# Substitutions in a minibinder against a fasciclin domain-containing protein

The target is a bacterial fasciclin domain-containing protein, and the design is a 92-residue minibinder.

Target sequence: MYQPRTPSNIRTAPLRLFWGLLALALVASACGGEDGPPARSGAAFDAGPNLVQLAQSDAEFSTLVDAVVTADLVGTLSGTDEFTVFAPTNDAFEATLSELGITAEQLLADKAQLTDILLNHVTPGVVLADQVIALDGGTVTTVFGDRLAIDGTSIGGANLTATDLLANNGVIHVIDSVLLPSPAASGGGEQ

Starting binder: SDKELLEYIVEDIEYAYKRGREEGVLPLKLSELYKYMRNMKRLYKLLGKMAELFDKNGVEWMEENQWLYIELAEDLSEEKLKEIIEEAIKAV

Predicted structure:
Amino acid sequence: MYQPRTPSNIRTAPLRLFWGLLALALVASACGGEDGPPARSGAAFDAGPNLVQLAQSDAEFSTLVDAVVTADLVGTLSGTDEFTVFAPTNDAFEATLSELGITAEQLLADKAQLTDILLNHVTPGVVLADQVIALDGGTVTTVFGDRLAIDGTSIGGANLTATDLLANNGVIHVIDSVLLPSPAASGGGEQ
Amino acid sequence: SDKELLEYIVEDIEYAYKRGREEGVLPLKLSELYKYMRNMKRLYKLLGKMAELFDKNGVEWMEENQWLYIELAEDLSEEKLKEIIEEAIKAV
Repeated sequence: MYQPRTPSNIRTAPLRLFWGLLALALVASACGGEDGPPARSGAAFDAGPNLVQLAQSDAEFSTLVDAVVTADLVGTLSGTDEFTVFAPTNDAFEATLSELGITAEQLLADKAQLTDILLNHVTPGVVLADQVIALDGGTVTTVFGDRLAIDGTSIGGANLTATDLLANNGVIHVIDSVLLPSPAASGGGEQ
Repeated sequence: SDKELLEYIVEDIEYAYKRGREEGVLPLKLSELYKYMRNMKRLYKLLGKMAELFDKNGVEWMEENQWLYIELAEDLSEEKLKEIIEEAIKAV
């Protein structure tokens, strides 16, 4: 009886379609050559990307990357310490800024506030998605010091939309809204 | 630990070969490998060494969506695959 330790739904994916797509990408490009496939001597995994490089590799994080640069956090997030980053997309930034009635320019102009916001998206160490989800009903404490509530696949009111994007110094989880510091800004009487 | 990581991967290899390599690939989830290594830089060094050894031994592989897929070609023996994995783990 088969008892896989990894999700078995990946094993039910159409492997022939999967390898067919790979073959089209790799083999079709060599249609005229007699040369063997190019050497892959660990080039894809040589050092791997750090968290900043990983975020830079996808244009959907361009606002986040600009914010990290503006707040002078590149050195921290590209260093040797391991972090978990909850990364809002550009759409997530647009949605939150629209709700607040401010522009991205206004957000980036206040470096101290921007730093506080960005540190509220970072937690020390590597916390994988299954560990985040296992904390359902509890909290994750950010570098800023906020406790972000876990509710199913939501953290601090933001939905996890992609998870476990690995970097050589941490992990990125993609979220659909910005994690604003301290619930005190939201006011206690609103429903 | 390295020993627990080897046992983890070897169990998946043994299972795949016991089933006659039905899926044609062995998937390894990178986040699961991290749990045994507990260091991202070391994990990436391991992945690089695996890729190097796979290329040297004619083993097809790919990475997609934080998974490493190893093709279980008809001429790739269970013993050979285990040797490659063990060599990679020892190298990091």

The target's site combines an N-terminal stretch around Arg5 and Pro7, a helix bearing Phe45, and a patch where nonpolar Val126, Leu128 and Leu166 meet polar Glu82 and Asn168. All structures and binding outcomes here are computed predictions, not measurements.

Headings name binder substitutions. Each variant is compared with the working design, the best so far, which is initially the starting binder.

## Serine in place of Leu30, isoleucine in place of Leu47

Carrying this pair, the binder is predicted to be far weaker and has no reliable pose. Originally, Leu30 grazes target Leu166 and Leu47 rests against target Phe45. Serine removes nonpolar surface and isoleucine branches close to the helix backbone, so either could disturb packing.

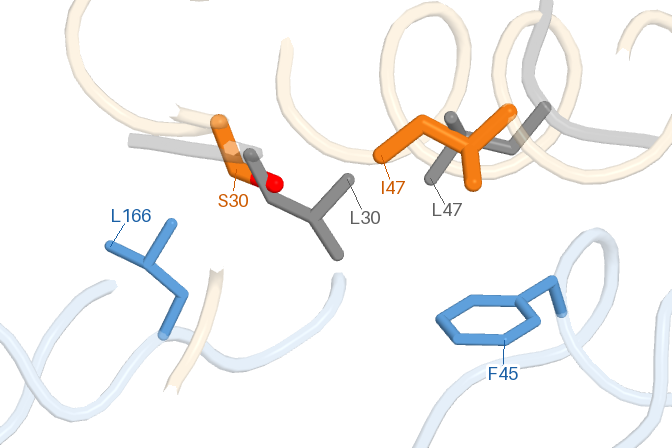
Leu30 to serine and Leu47 to isoleucine, with old side chains gray, new ones orange, and target Phe45 and Leu166 blue. In every panel, a dashed line is a polar contact in that particular model; the description keeps to bonds found in a majority of the models.

## Tyrosine in place of Lys35, arginine in place of Met40

These substitutions make modelled binding much worse, leaving the placement uncertain. In the working design, Lys35 forms a salt bridge with target Asp130, while Met40 lies against target Val126, Leu166, Asn168 and Gly170. Losing the charge pair or pushing a charge into that partly nonpolar patch may be responsible.

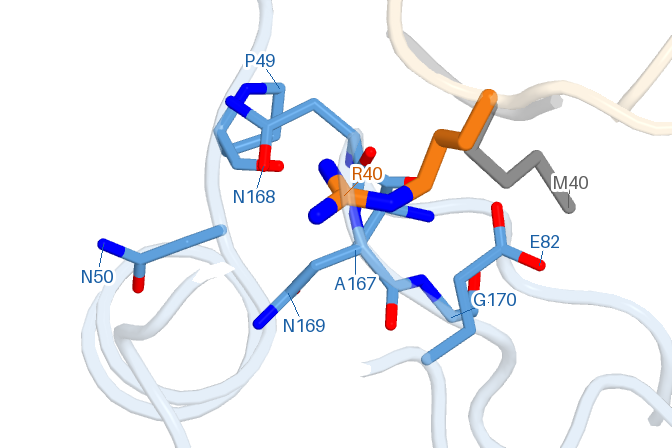
Met40 to arginine, overlaid on the earlier pose near target Glu82 and Asn168.

## Phenylalanine in place of Arg38, tyrosine in place of Met40

In predicted binding, this variant is severely impaired, and no dependable complex emerges. Binder Arg38 has no stable target contact to lose. A rigid ring may fit poorly where flexible Met40 sits, though the effects are not separated.

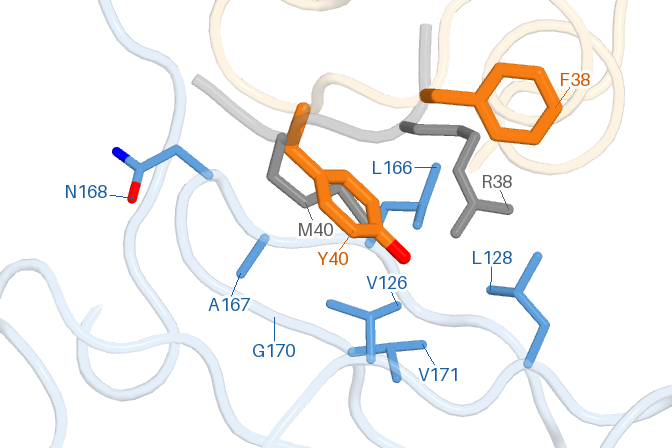
Arg38 to phenylalanine and Met40 to tyrosine, with target Val126, Leu166 and Asn168.

## Tyrosine in place of Glu23, isoleucine in place of Tyr44

The pair sharply weakens computed binding and leaves the pose unresolved. Binder Glu23 originally touches target Arg11. Tyr44 nestles among target Phe45, Gly48, Ala167 and Asn168 and hydrogen-bonds to the Leu166 backbone. Isoleucine has neither ring nor hydroxyl, a plausible source of the loss.

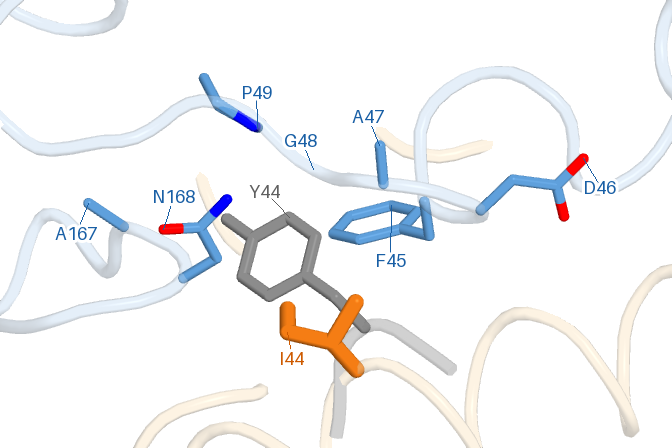
Tyr44 to isoleucine, with target Phe45, Gly48, Ala167 and Asn168.

## Phenylalanine in place of both Ser31 and Tyr34

The predicted verdict is a much poorer binder that cannot be placed confidently. Both original residues, on helix 2, touch target Leu128; Ser31 also meets target Asp164, and Tyr34 target Val126. Crowding at position 31 or the missing tyrosine hydroxyl could matter.

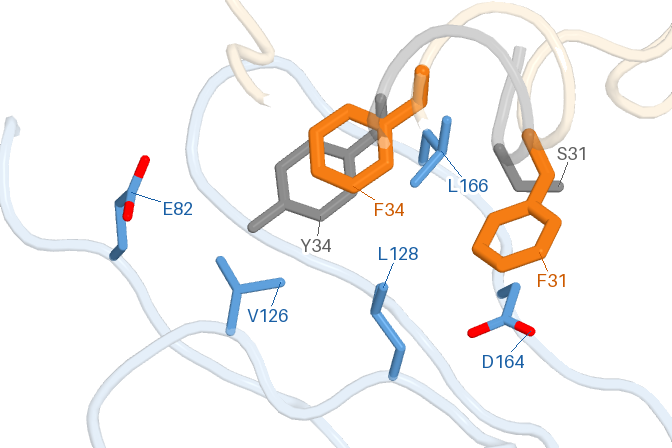
Ser31 and Tyr34 to phenylalanine, with target Val126, Leu128 and Asp164.

## Isoleucine in place of Leu47, arginine in place of Trp67

The computed binding call is about unchanged, and the working design stays. Ile47 keeps contact with target Phe45, but Arg67 gives up tryptophan's packing against target Thr6 and Pro7. The binder shifts, shedding contacts with target Tyr2 and Arg5; these losses do not explain the even result. Tolerance of Ile47 suggests that Ser30 is the greater liability in the first variant.

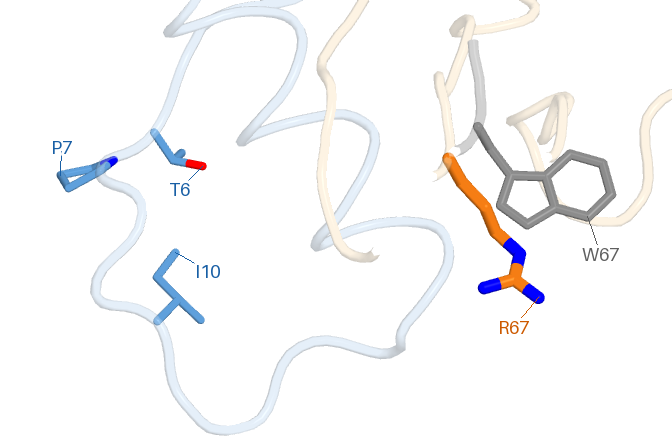
Trp67 to arginine, with target Thr6, Pro7 and Ile10.

## Tyrosine in place of Leu26, glutamine in place of Met40

With these substitutions, the binder is expected to be weaker. Position 26 makes no lasting target contact either way. In a shifted pose, Gln40 still meets target Leu166 and Asn168 but loses Val126, Gly170 and the backbone hydrogen bond to Glu82. A polar amide may replace methionine poorly here.

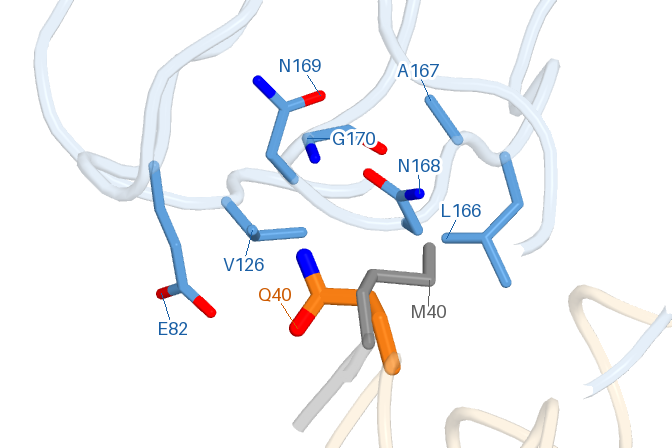
Met40 to glutamine, with target Glu82, Val126, Leu166 and Asn168.

## Aspartate in place of Tyr34, asparagine in place of Gly48

This combination makes predicted binding far worse, with no trustworthy pose. Aspartate puts a short, charged group where a ring covers target Val126 and Leu128. Binder Gly48 skims target Gly42 and Phe45, where a side chain may lack room.

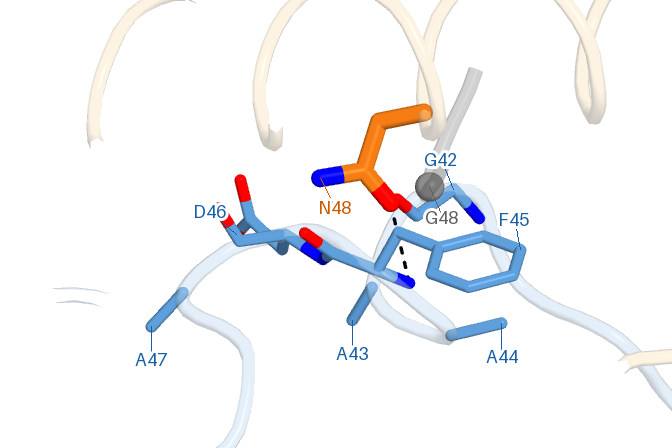
Gly48 to asparagine, with target Gly42 and Phe45.

## Asparagine in place of Leu26, glutamine in place of Trp67

Modelled binding is heavily impaired, and the placement is unreliable. Glutamine removes the ring lying against target Thr6 and Pro7, yet an earlier variant tolerates that loss. Binder Leu26 has no steady target partner and might instead support the binder's fold.

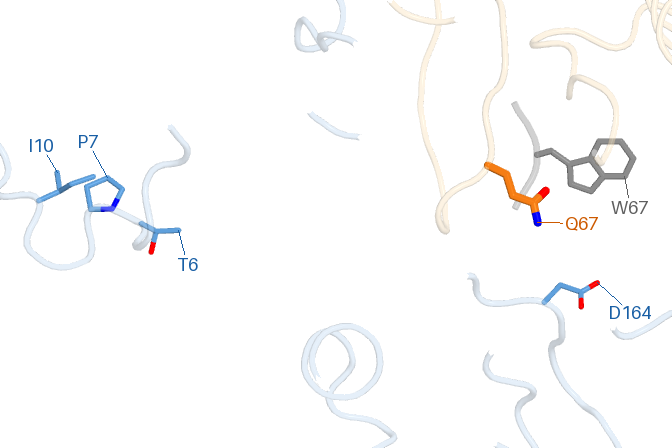
Trp67 to glutamine, with target Thr6, Pro7 and Ile10.

## Aspartate in place of Glu23, arginine in place of Lys41

The pair strengthens predicted binding, and both substitutions enter the working design. Lys41 only brushes target Asn168, whereas Arg41 packs against it and forms hydrogen bonds with it, one between backbones. Arg41 also bonds to the target's Gly79 backbone, so its several donors seem suited to these polar loops. Asp23 leaves target Arg11 and grazes Leu15, while binder Gln66 gains a bond to the target's Asp164 backbone. Neither substitution is tested alone.

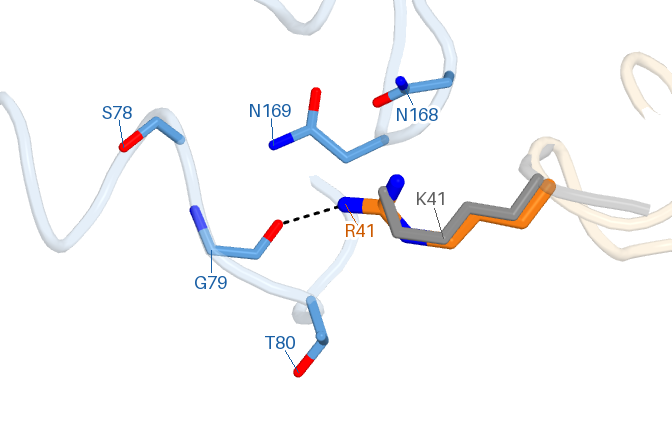
Lys41 to arginine, with target Gly79 and Asn168.

## Lysine in place of Glu64, arginine in place of Trp67

Carrying both, the binder is predicted to be weaker than the new working design. Position 64 has no steady target contact before or after. Arg67 loses tryptophan's packing, now against target Pro7 and Ile10, and the shifted binder releases target Arg5 from Tyr8 and Glu11. The earlier Arg67 variant holds level, so context or Lys64 may contribute.

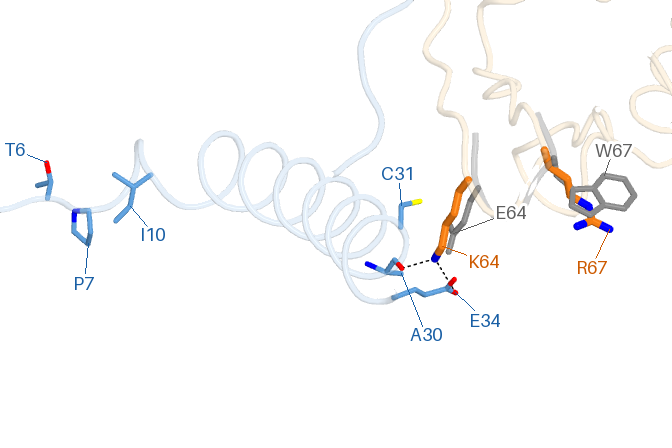
Glu64 to lysine and Trp67 to arginine, with target Pro7, Ile10 and Glu34.

## Glutamine in place of Asp23, phenylalanine in place of Ser31

These changes make computed binding much worse, without a credible pose. Asp23 has only glancing contact with target Leu15, while Ser31 sits against target Leu128. Both Phe31 variants fare badly, suggesting too little space for a ring.

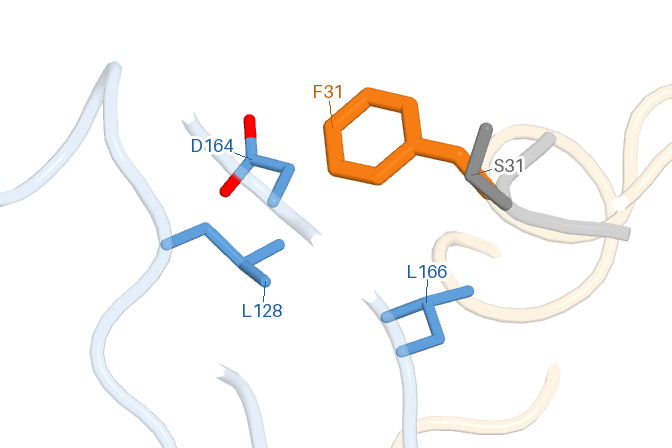
Ser31 to phenylalanine, with target Leu128, Asp164 and Leu166.

## Arginine in place of Lys45, tryptophan in place of Glu63

In modelled binding, this variant is impaired. Arg45 remains marginal near target Asp46, and Trp63 meets target Phe45 as glutamate does. The pose moves, gaining some packing elsewhere but separating binder Tyr8 from target Arg5. The larger ring may displace the binder without finding a new partner.

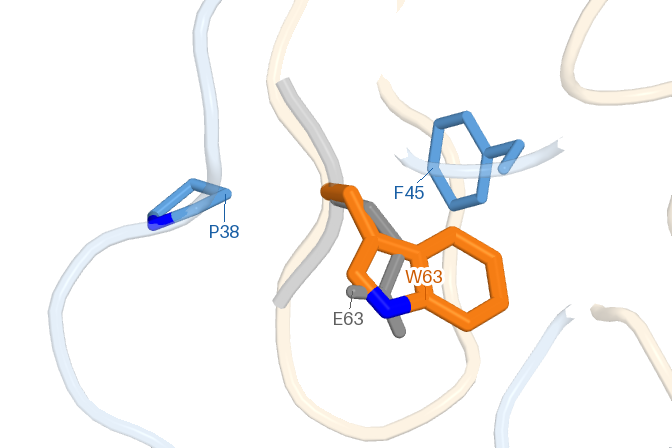
Glu63 to tryptophan, with target Pro38 and Phe45.

## Valine in place of Glu63, lysine in place of Gln66

Together these weaken predicted binding. The shorter Val63 no longer holds target Phe45. Lys66 keeps glutamine's bond to the target's Thr163 backbone but loses the bond to Asp164 and the packing against Leu165. Either loss could explain the decline.

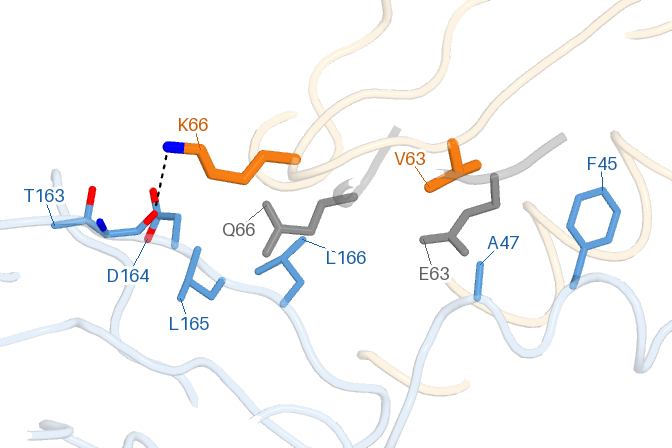
Glu63 to valine and Gln66 to lysine, with target Phe45, Thr163, Asp164 and Leu165.

## Glycine in place of Glu22, glutamate in place of Tyr34

The computed verdict is a far weaker binder with no settled placement. Glu22 only skims target Leu15, though glycine could loosen the binder's loop. As with aspartate, a carboxylate at position 34 probably suits target Val126 and Leu128 poorly.

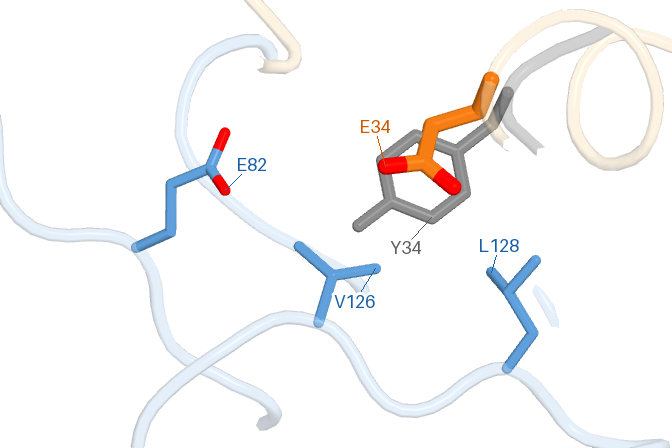
Tyr34 to glutamate, with target Glu82, Val126 and Leu128.

## Glutamate in place of Asp23, leucine in place of Asn39

The predicted call is essentially unchanged, and neither substitution is kept. Leu39 turns a faint contact with target Glu82 into packing, while binder Glu11 loses its salt bridge to target Arg5. Position 23 still grazes target Leu15. Restoring glutamate without evident cost hints that Arg41 drives the earlier gain.

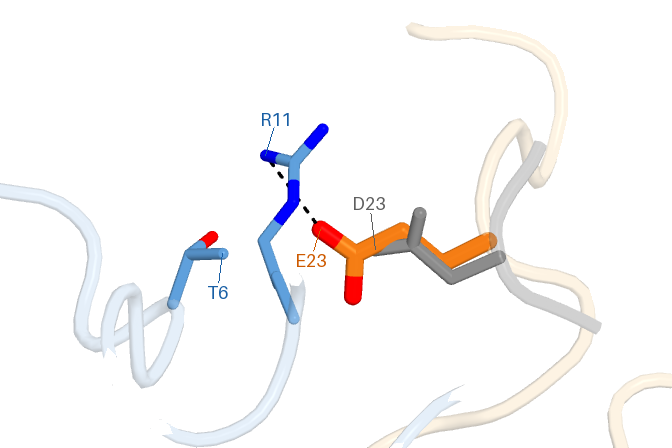
Asp23 to glutamate, with target Thr6 and Arg11.

## Glutamate in place of Arg19, proline in place of Met40

Carrying this pair, the binder is predicted to be far stronger and becomes the working design. Neither residue at position 19 steadily touches the target. Pro40 loses the backbone hydrogen bond to target Glu82 but packs against it, retains Val126 and Asn168, and exchanges Leu166 and Gly170 for Asn169.

Binder Tyr34 now reaches target Leu166, Tyr44 adds target Pro49, and Glu32 no longer sits near the like charge of target Asp130. Compact proline may stiffen the start of helix 3 and seat its neighbours better, although a contribution from Glu19 cannot be excluded.

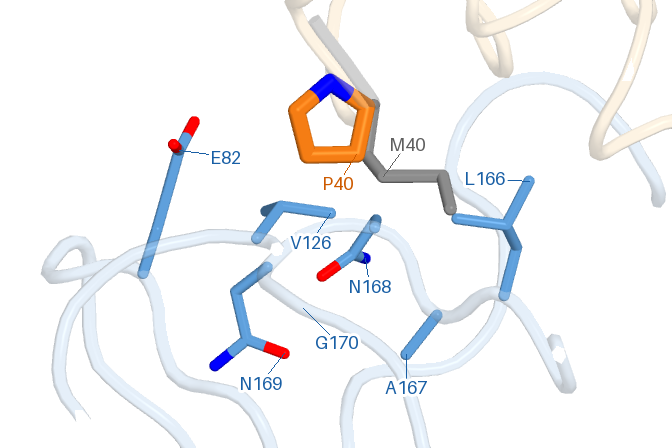
Met40 to proline, with target Glu82, Val126, Asn168 and Asn169.

## Histidine in place of Pro27, phenylalanine in place of Leu47

These substitutions make expected binding much worse. His27 keeps proline's contact with target Pro7 but loses Thr6, and Phe47 still meets target Phe45. Such modest contact changes do not explain so large a drop.

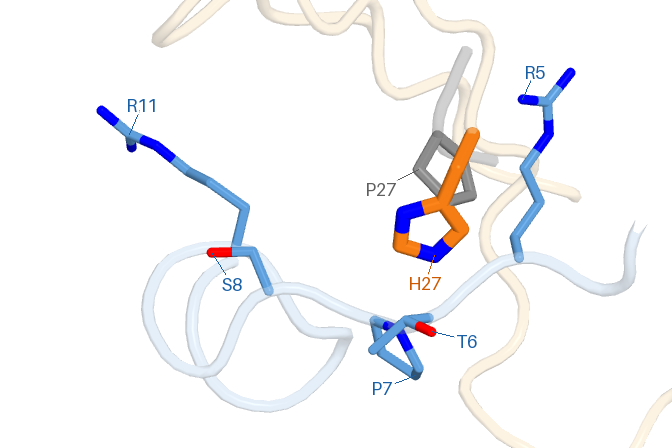
Pro27 to histidine, with target Thr6 and Pro7.

## The resulting design

The best design carries glutamate in place of Arg19, aspartate in place of Glu23, proline in place of Met40 and arginine in place of Lys41. It is predicted to bind far better than the start, with a confidently modelled interface.

Final sequence: SDKELLEYIVEDIEYAYKEGREDGVLPLKLSELYKYMRNPRRLYKLLGKMAELFDKNGVEWMEENQWLYIELAEDLSEEKLKEIIEEAIKAV

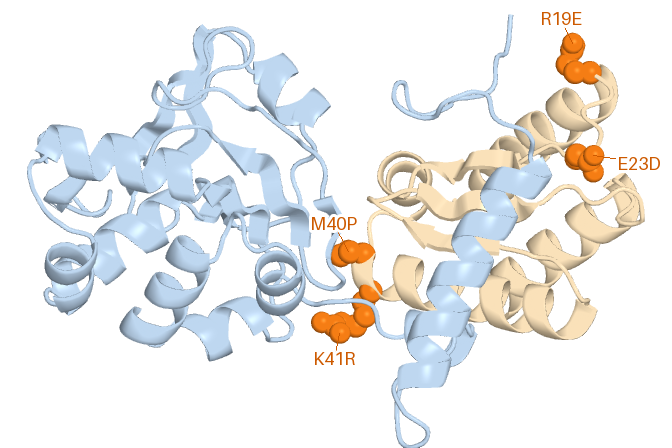
The final complex, with the target pale blue, the binder pale orange and the changed side chains as orange spheres.

## What this target wants from a binder

Because substitutions come in pairs, preferences at single positions are inferences. The predictions favor binder Tyr34 over the target's nonpolar Val126, Leu128 and Leu166, and Tyr44 beside target Phe45, hydrogen-bonded to the Leu166 backbone. Between them, they favor compact Pro40 and Arg41 at the target's Asn168 loop, although Arg41 retains only its backbone bond in the final complex.

Around this core, the favored design keeps a small Ser31, nonpolar Leu30, aliphatic residue 47, hydrogen-bonding Gln66, and Lys35 paired with target Asp130. Binder Tyr8, Asp12, Tyr15, Pro27 and Trp67 hold the target's N-terminal stretch through ring packing and polar bonds.

The predictions argue against acids at binder position 34, added aromatic bulk at 31, 47 or 63, removal of the ring at 44, and arginine, tyrosine or glutamine at 40.